# Editing a Nanobody Against a DUF982 Domain-Containing Protein

The target was a DUF982 domain-containing protein from Alphaproteobacteria, and the sequence used may be only one domain of it.

Target sequence: MIEVNWGETITLYAPKYKKIEHFRTIEKAQYWLRCKWPEMTAQRSEALLKTQLAMDCLIPVGEAKNAFITAAHAAGYSTRTAT

Starting binder, a nanobody numbered sequentially along its chain: EVQLLESGGGLVQAGDSLRLSCAASGRTVSRYTMGWFRQAPGKEREFVAAISSSGGSTYYADSVKGRFTISRDNAKNTVYLQMNSLKPEDTAIYYCAAGRSRYEGGKRVRPGESYWGQGTQVTVSS

In silico complex, binder last:
Amino acid sequence: MIEVNWGETITLYAPKYKKIEHFRTIEKAQYWLRCKWPEMTAQRSEALLKTQLAMDCLIPVGEAKNAFITAAHAAGYSTRTAT
Amino acid sequence: EVQLLESGGGLVQAGDSLRLSCAASGRTVSRYTMGWFRQAPGKEREFVAAISSSGGSTYYADSVKGRFTISRDNAKNTVYLQMNSLKPEDTAIYYCAAGRSRYEGGKRVRPGESYWGQGTQVTVSS
């Protein structure tokens, strides 16, 4: 799969999982939202929508990024962005 | 190139229904995600609804869930938006859009491919 780069890396950390995960692309974020997400929240559903629309060039990548960060916070992750 | 032409807009009263159509020409849109967006005066364009290329997934803004239904007829190269229980807040220009990622040499390129119609006015009076 060829992946769309956000332009920066989003790092998720949750102390209870004791793992750090890095997200540079929309496709990785979408895979995790679908397959590895801890909770089925409204914010997860919004992030799934926004990542799909951005992958299909119907909204800016930044909107998908913001929705993913919002979903991560709602799921109990801390986030960092690195440029 | 894809050209998109919206139709079915008009002036209706609150509680009425309208059905918007988006006819595509130039090429088939069967491999595109199709969407409806709207823009009210003085506001930014906002997402309304989308339907995947397969037709198996539909998506709606919270403000229209339960009232609006998106569908597609790939044989007619057309996308529809059924709008029920219209409210004055639904007043806007409604735009049809077609989008997909593009590939060159097996690699996704940016920006991808998107096309937009010129819009159709929907006005809902109380």

All structures and outcomes below were computed, not measured: they are a model's predictions of binding, read from its own scoring of the interface.

## CDR3 Beside Cys57

The first design was built on the starting binder, which served as the first template, meaning the best design to that point. It carried p.Ser53Tyr in CDR2 and p.Glu104Arg and p.Ser114Ile in CDR3. In the template, the binder's Ser53 and Glu104 had no lasting contact with the target, while Ser114 lay against the target's Cys57. With these edits introduced, the predicted affinity of the binder for the target fell, and the template was kept. The model did not settle on a trustworthy placement for the edited binder, so its new contacts could not be read, and the old ones do not explain the loss.

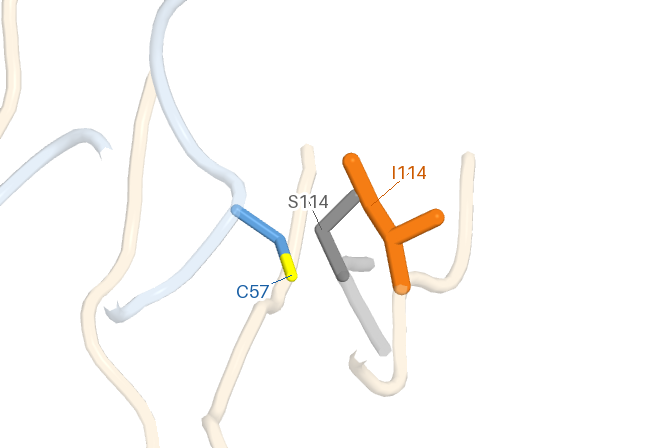
Close-up of p.Ser114Ile, with the old side chain gray, the new one orange and the target's Cys57 blue. Each close-up shows one of several predicted models, with close polar atoms joined by dashes; some don't hold up in repeat predictions, and the text doesn't count them.

The second design combined p.Ala97Tyr, p.Arg110Leu and p.Gly112Tyr, all in CDR3. Ala97 had only grazed the target's Leu58 and Gly112 its Cys57, whereas Arg110 had lain against Val4. For this binder, the three edits together were predicted to hinder binding, by a large margin, and the template stood. No reliable placement emerged. A likely reason is crowding, since two of the smallest residues had become bulky aromatic ones close to the target.

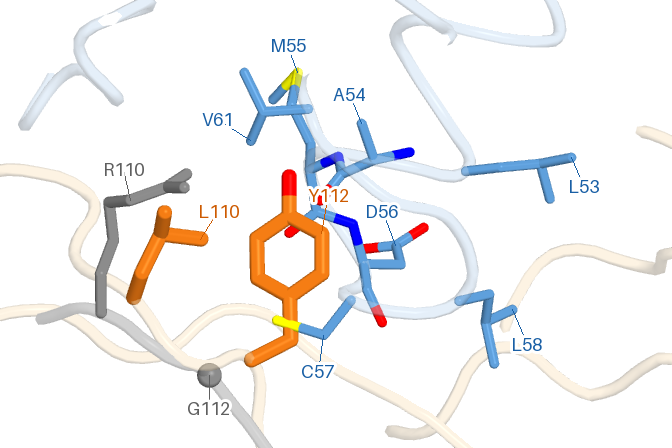
Close-up of p.Gly112Tyr and p.Arg110Leu laid onto the earlier design's pose, with the target's Leu53, Ala54, Met55, Asp56, Cys57, Leu58 and Val61.

## CDR1 and CDR3 Around Asp56

The third design introduced p.Thr33Asn in CDR1 with p.Gly99Asn and p.Lys107Ile in CDR3. Thr33 had hydrogen-bonded to the target's Asp56 and rested against both Asp56 and Leu58. Gly99 had come just within reach of the same two residues, and Lys107 had held no stable contact. This entry was a large predicted regression from the template, which stayed in place. The modelled pose was too uncertain to show what replaced the old contacts. Asn is larger than Gly, so position 99 may have become too crowded beside Asp56 and Leu58.

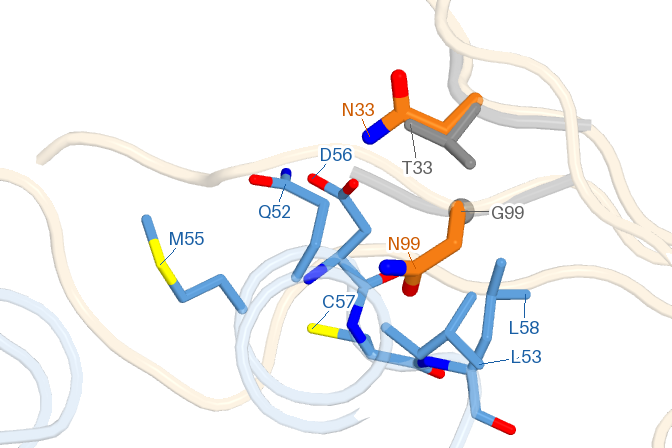
Close-up of p.Thr33Asn and p.Gly99Asn laid onto the earlier design's pose, with the target's Gln52, Leu53, Met55, Asp56, Cys57 and Leu58.

The fourth design carried p.Thr33Ser, p.Gly99Asp and p.Ser101Arg. Thr33 and Gly99 had the contacts just described, and the side chain of Ser101, in CDR3, had hydrogen-bonded to the backbone of the target's Met55. The variant was dropped: it was predicted to bind the target far worse. Again the model gave no dependable view of the new interface. One plausible cause is charge, because Asp99 would have brought a negative side chain close to the target's own negative Asp56.

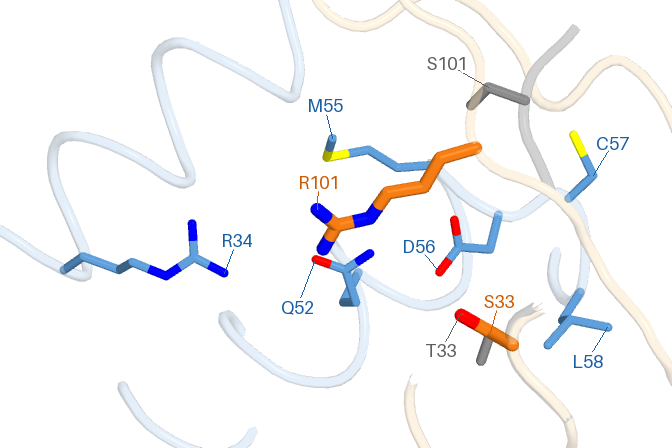
Close-up of p.Ser101Arg and p.Thr33Ser laid onto the earlier design's pose, with the target's Arg34, Gln52, Met55, Asp56, Cys57 and Leu58.

## CDR3 Toward Ile2, Val4 and Glu27

The fifth design paired p.Ser53Tyr in CDR2 with p.Tyr103Thr in CDR3. Neither Ser53 nor Tyr103 had made a lasting contact in the template. The edits left an equally good binder, by prediction, and with no gain the template was retained. Tyr53 still found no stable partner, Thr103 grazed the target's Ile2, and the unedited Ser114 lost its contact with Cys57. The small effect probably reflects how little the two replaced side chains had been contributing.

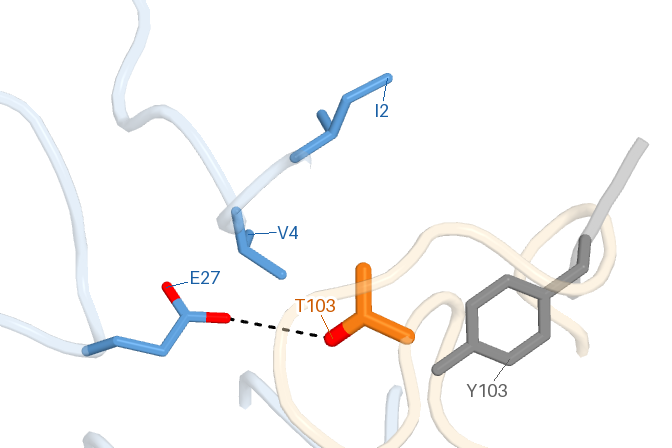
Close-up of p.Tyr103Thr, the old binder laid onto the new pose, with the target's Ile2, Val4 and Glu27.

The sixth design joined p.Ala50Asn in CDR2 to p.Arg108Trp and p.Arg110His in CDR3. Ala50 had just met the target's Leu53. Arg108 had lain against Ile2 and Val4 while forming a salt bridge with Glu27, and Arg110 had rested against Val4. Against the template, this design was predicted to be the poorer binder, so nothing was carried forward. The new arrangement could not be modelled with confidence. Trp is uncharged and cannot form the salt bridge to Glu27, which may have contributed.

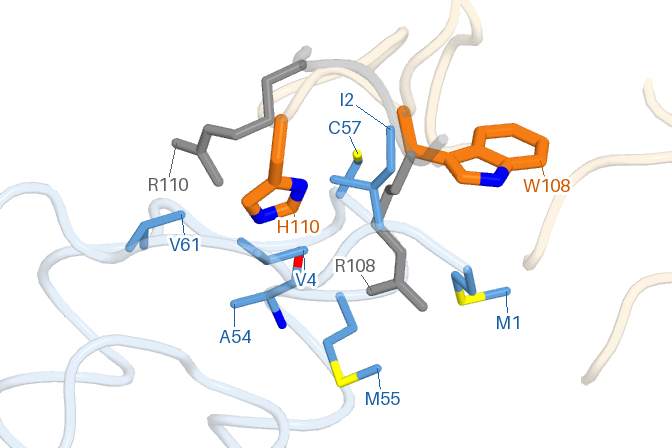
Close-up of p.Arg108Trp and p.Arg110His, with the target's Met1, Ile2, Val4, Ala54, Met55, Cys57 and Val61.

## CDR1 and CDR3 Across the Target

The seventh design made two edits, p.Thr33Asp and p.Arg108Tyr. In the template, Thr33 still served Asp56 and Leu58, and Arg108 still reached Ile2, Val4 and Glu27. With both edits introduced, the predicted affinity for the target fell sharply, and the template remained. The model offered no trusted contacts for either new residue. Asp33 would have set a negative charge near the negative Asp56, a likely source of repulsion, although the effect of Tyr108 cannot be separated from it.

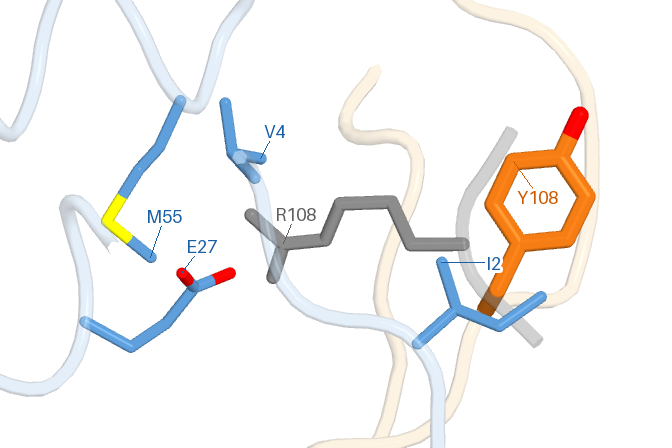
Close-up of p.Arg108Tyr, with the target's Ile2, Val4, Glu27 and Met55.

The eighth design held p.Thr33Ile and p.Arg100Glu. Thr33 had its hydrogen bond to Asp56, and Arg100, in CDR3, was bonded to the same target residue backbone to backbone. For this binder, the pair was predicted to hinder binding strongly, and the template did not change. With no confident placement, the fate of these bonds is unknown. Ile has no polar group in its side chain, so it could not have replaced the side-chain hydrogen bond of Thr33.

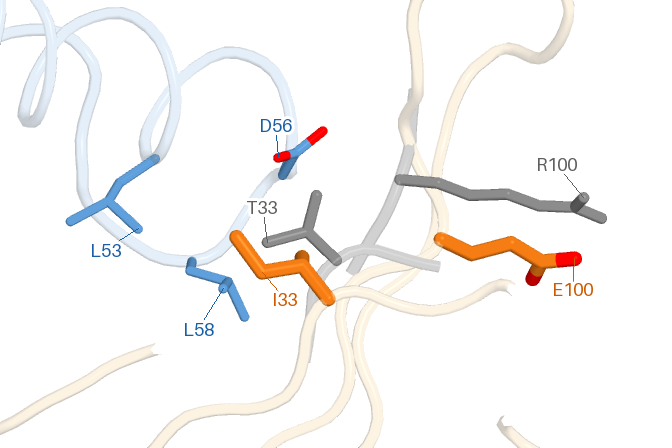
Close-up of p.Thr33Ile and p.Arg100Glu, with the target's Leu53, Asp56 and Leu58.

The ninth design placed aromatic residues at two CDR3 positions, through p.Ala97Phe and p.Lys107Tyr. Ala97 had skimmed Leu58, and Lys107 had no stable target contact. This entry was a large predicted regression from the template, which was kept. The new contacts could not be resolved. Phe is far bulkier than Ala, so crowding near Leu58 is a reasonable suspicion, though Tyr107 may also have played a part.

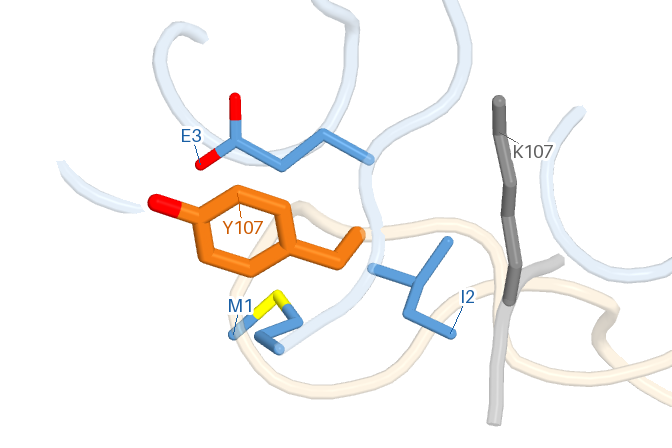
Close-up of p.Lys107Tyr laid onto the earlier design's pose, with the target's Met1, Ile2 and Glu3.

## The Last Stretch of CDR3

The tenth design combined p.Arg31Thr in CDR1 with p.Glu113Asp and p.Ser114Lys in CDR3. Arg31 had no lasting contact, Glu113 had brushed Asp56 and Cys57, and Ser114 had rested against Cys57. The variant was dropped, as it was predicted to bind the target worse. Here the pose was readable, and it had shifted. Thr31 remained without a stable contact, and Asp113 now grazed only Asp56. Lys114 stayed against Cys57 and its side chain gained a hydrogen bond to that residue's backbone, while the framework residue Phe47 lost its contact with Leu49. These mixed changes do not clearly explain the decline.

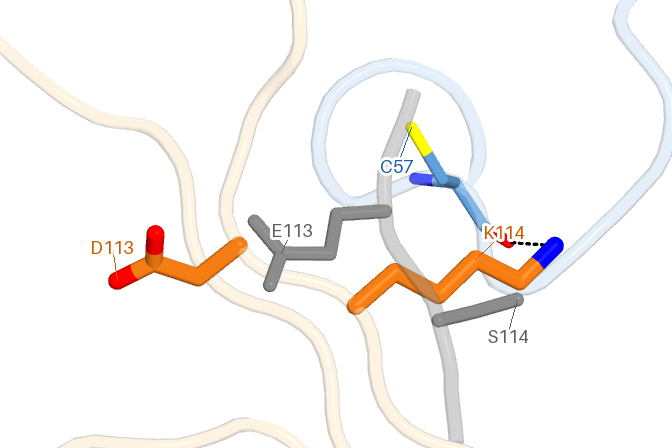
Close-up of p.Ser114Lys and p.Glu113Asp, with the target's Cys57.

The eleventh design introduced p.Arg110Ile, p.Glu113Ile and p.Ser114Val. The template's Arg110 met Val4, Glu113 skimmed Asp56 and Cys57, and Ser114 lay against Cys57. The edits left a weaker binder, by prediction, and the template was retained. Ile110 kept the contact with Val4 and Val114 the one with Cys57, while Ile113 now grazed Cys57 alone. So little changed at the interface that the contacts do not account for the result.

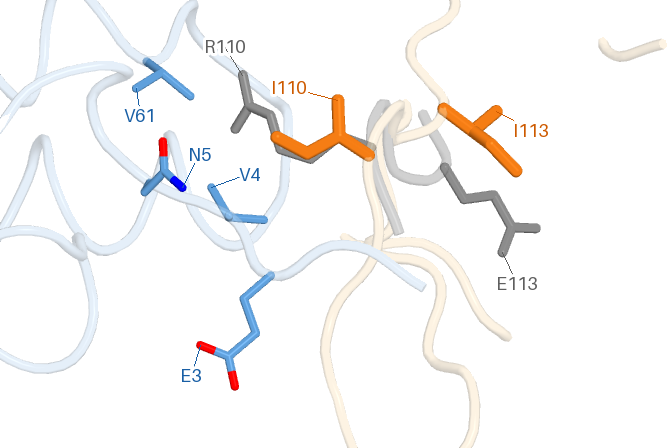
Close-up of p.Arg110Ile and p.Glu113Ile, with the target's Glu3, Val4, Asn5 and Val61.

## CDR1, CDR2 and the Leu49–Ile59 Region

The twelfth design carried p.Thr33Ser, p.Glu104Arg and p.Ser114Ile. Thr33 had bonded to Asp56 and rested against it and Leu58, Glu104 had no stable contact, and Ser114 had met Cys57. Against the template, this design was predicted to be the better binder, and all three edits were carried forward in a new template. Ser33 preserved every contact of Thr33, Arg104 still had no lasting partner, and Ile114 reached Leu58 as well as Cys57. The pose shifted: Phe47 exchanged Leu49 and Leu53 for Ile59, Phe37 let go of Ile59, Ala50 gained Leu53, and Ser57 gained Leu49. The larger nonpolar side chain of Ile114 probably suited its neighbors. It cannot take sole credit, however, because the same edits at 104 and 114 had appeared in the first design, beside p.Ser53Tyr.

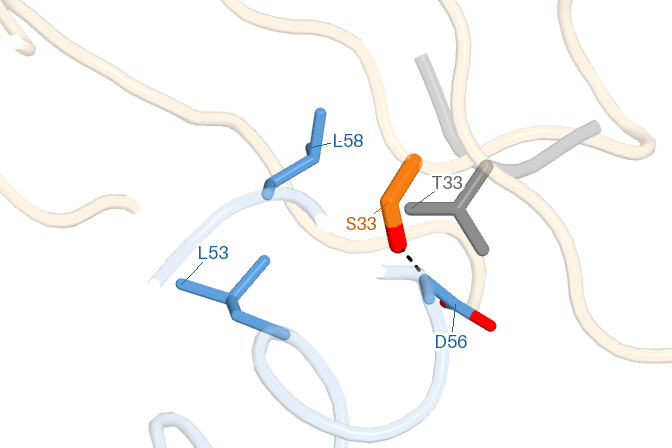
Close-up of p.Thr33Ser, with the target's Leu53, Asp56 and Leu58.

The thirteenth design added p.Ser54Ile and p.Tyr59Leu in CDR2 and p.Ser101Gly in CDR3. In the new template, Ser54 only grazed Gln52. Tyr59 lay against Lys50, Leu53 and Ile59 and hydrogen-bonded to Glu63. Ser101 bonded through its side chain to the backbone of Met55 and through its own backbone to Asp56. With the edits introduced, the predicted affinity for the target rose, and the design became the template. Ile54 settled firmly against Gln52, and Leu59 added Leu49 to the residues it covered but gave up the bond to Glu63. Gly101 kept only its backbone bond to Asp56. Nonpolar Leu59 plausibly matched the target's Leu and Ile side chains, though the three edits were not tested apart.

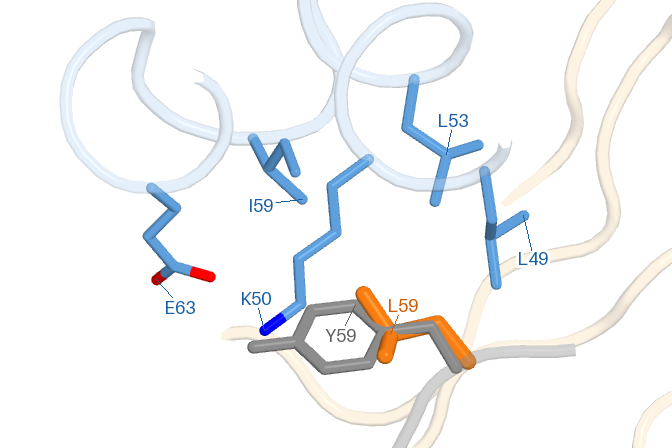
Close-up of p.Tyr59Leu, with the target's Leu49, Lys50, Leu53, Ile59 and Glu63.

The fourteenth design made two conservative edits, p.Ile54Val in CDR2 and p.Arg110Lys in CDR3. Ile54 rested against Gln52, and Arg110 by now only skimmed Ile2. For this binder, the pair was predicted to help binding, and both edits passed into the template. Val54 and Lys110 kept the contacts of their predecessors. The visible gain lay elsewhere, at the unedited Tyr103, which now hydrogen-bonded to Glu27 and lay against it. That new polar contact may underlie the improvement, but neither edit can be credited separately.

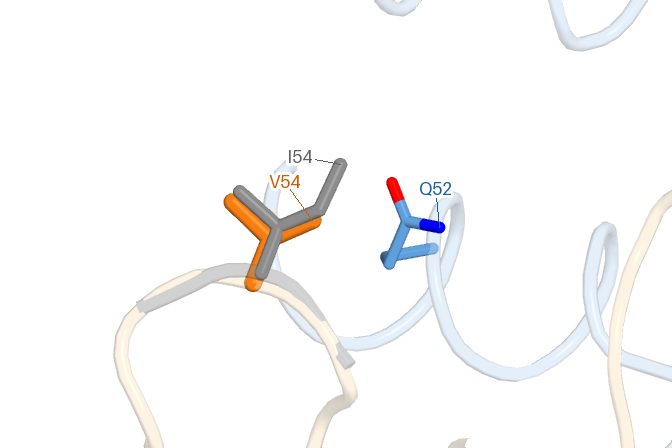
Close-up of p.Ile54Val, with the target's Gln52.

## CDR2 and CDR3 at Both Ends of the Site

The fifteenth design combined p.Gly35His in CDR1, p.Leu59Val in CDR2 and p.Gly112Arg in CDR3. Gly35 had grazed Leu58 and Gly112 Cys57, while Leu59 covered Leu49, Lys50, Leu53 and Ile59. This entry was a large predicted regression from the template, which stayed as it was. No trustworthy pose was available. Two glycines had given way to much larger side chains near the target, so crowding is again the likeliest reading.

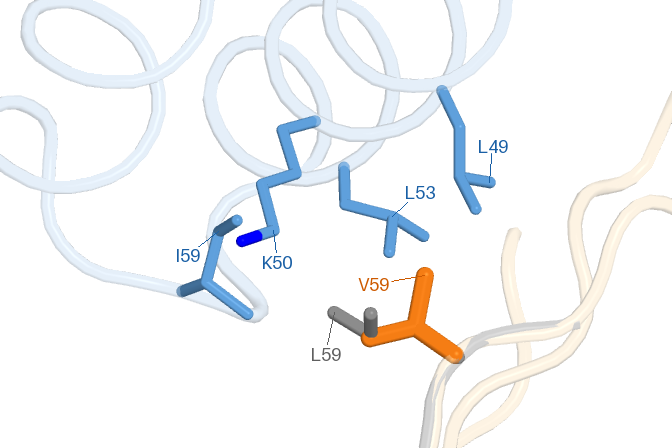
Close-up of p.Leu59Val laid onto the earlier design's pose, with the target's Leu49, Lys50, Leu53 and Ile59.

The sixteenth design carried p.Lys107Met and p.Gly112Ile, both in CDR3. Lys107 had no stable contact, and Gly112 only skimmed Cys57. The variant was dropped, with a prediction of worse binding. Met107 now grazed Ile2 and Ile112 lay against Cys57, but Tyr103 lost its hydrogen bond to Glu27, and Arg108 lost both its salt bridge to Glu27 and its contact with Ile2. The added nonpolar contact probably did not make up for the lost polar and charged ones.

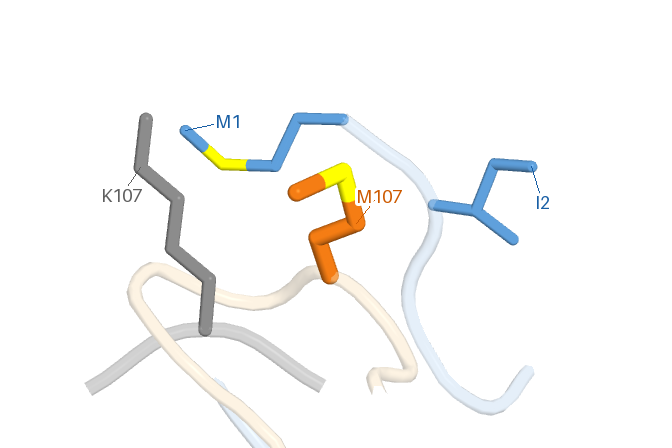
Close-up of p.Lys107Met, with the target's Met1 and Ile2.

The seventeenth design introduced p.Ser53Asn, p.Leu59Val and p.Tyr103His. In this template Ser53 hydrogen-bonded to Gln52 and Asp56, Leu59 covered its four target residues, and Tyr103 bonded to Glu27 while resting against Glu27 and Met55. The edits left a much weaker binder, by prediction, and the template was unchanged. Asn53 had no lasting contact, Val59 kept only Leu49, and His103 merely brushed Val4 and Glu27. The pose shifted too: Phe37 gained Ile59 and Phe47 exchanged Ile59 for Leu49 and Leu53, but Ala50 lost Leu53 and Val54 lost Gln52. Val is smaller than Leu, which may explain part of the lost nonpolar contact.

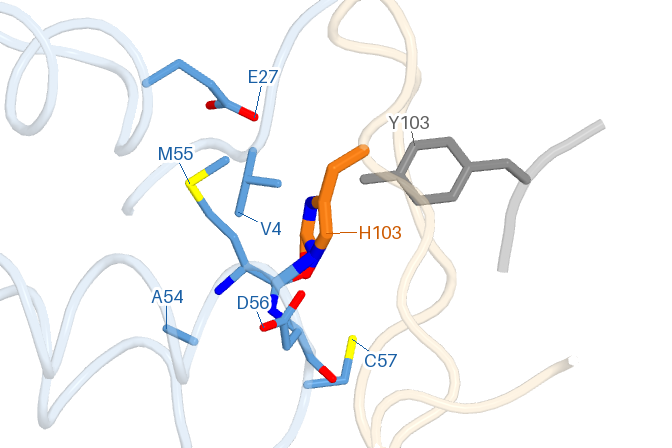
Close-up of p.Tyr103His, the old binder laid onto the new pose, with the target's Val4, Glu27, Ala54, Met55, Asp56 and Cys57.

## The Final Design

The best design overall was the fourteenth. Relative to the starting binder it carried p.Thr33Ser, p.Ser54Val, p.Tyr59Leu, p.Ser101Gly, p.Glu104Arg, p.Arg110Lys and p.Ser114Ile, and it was predicted to bind far better.

Final binder sequence: EVQLLESGGGLVQAGDSLRLSCAASGRTVSRYSMGWFRQAPGKEREFVAAISSVGGSTLYADSVKGRFTISRDNAKNTVYLQMNSLKPEDTAIYYCAAGRGRYRGGKRVKPGEIYWGQGTQVTVSS

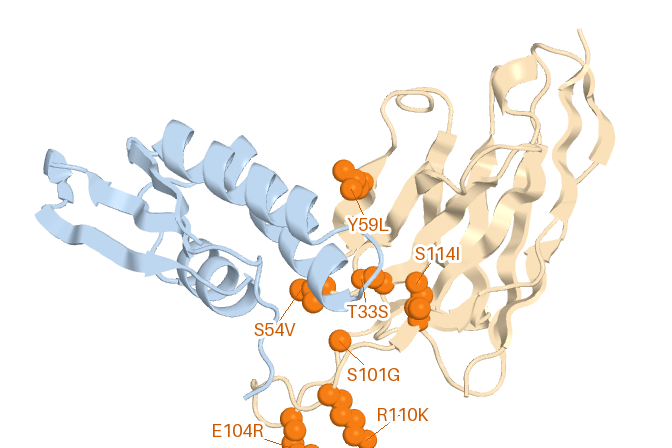
The whole final complex, with the target pale blue, the binder pale orange and the side chains that differ from the start shown as orange spheres.

## What This Target Wants From a Binder

The predictions favor a small hydroxyl residue at binder position 33, facing the target's Asp56 and Leu58. Ser kept the contacts of Thr, whereas Asn, Asp and Ile appeared only in designs that fared far worse, always with other edits. Near Asp56, added negative charge is best avoided, and backbone bonds from positions 100 and 101 are worth preserving.

In CDR2, they favor Leu at 59 against Leu49, Lys50, Leu53 and Ile59; both designs with Val there fell far behind. A compact nonpolar residue at 54 suits Gln52. In CDR3, Arg108 and Tyr103 serve Glu27, and designs that replaced Arg108 or disturbed both contacts did worse. Tyr103 mattered little, however, before it had engaged Glu27. Ile at 114 suits Cys57 and Leu58, but only in some company.

Positions 35, 97, 99 and 112 are best left small, since every larger residue tried there came in a design that lost ground. Changes at Lys107 also never accompanied a gain, for reasons the contacts leave open. Because most edits were tested in groups, these remain leanings, not proofs.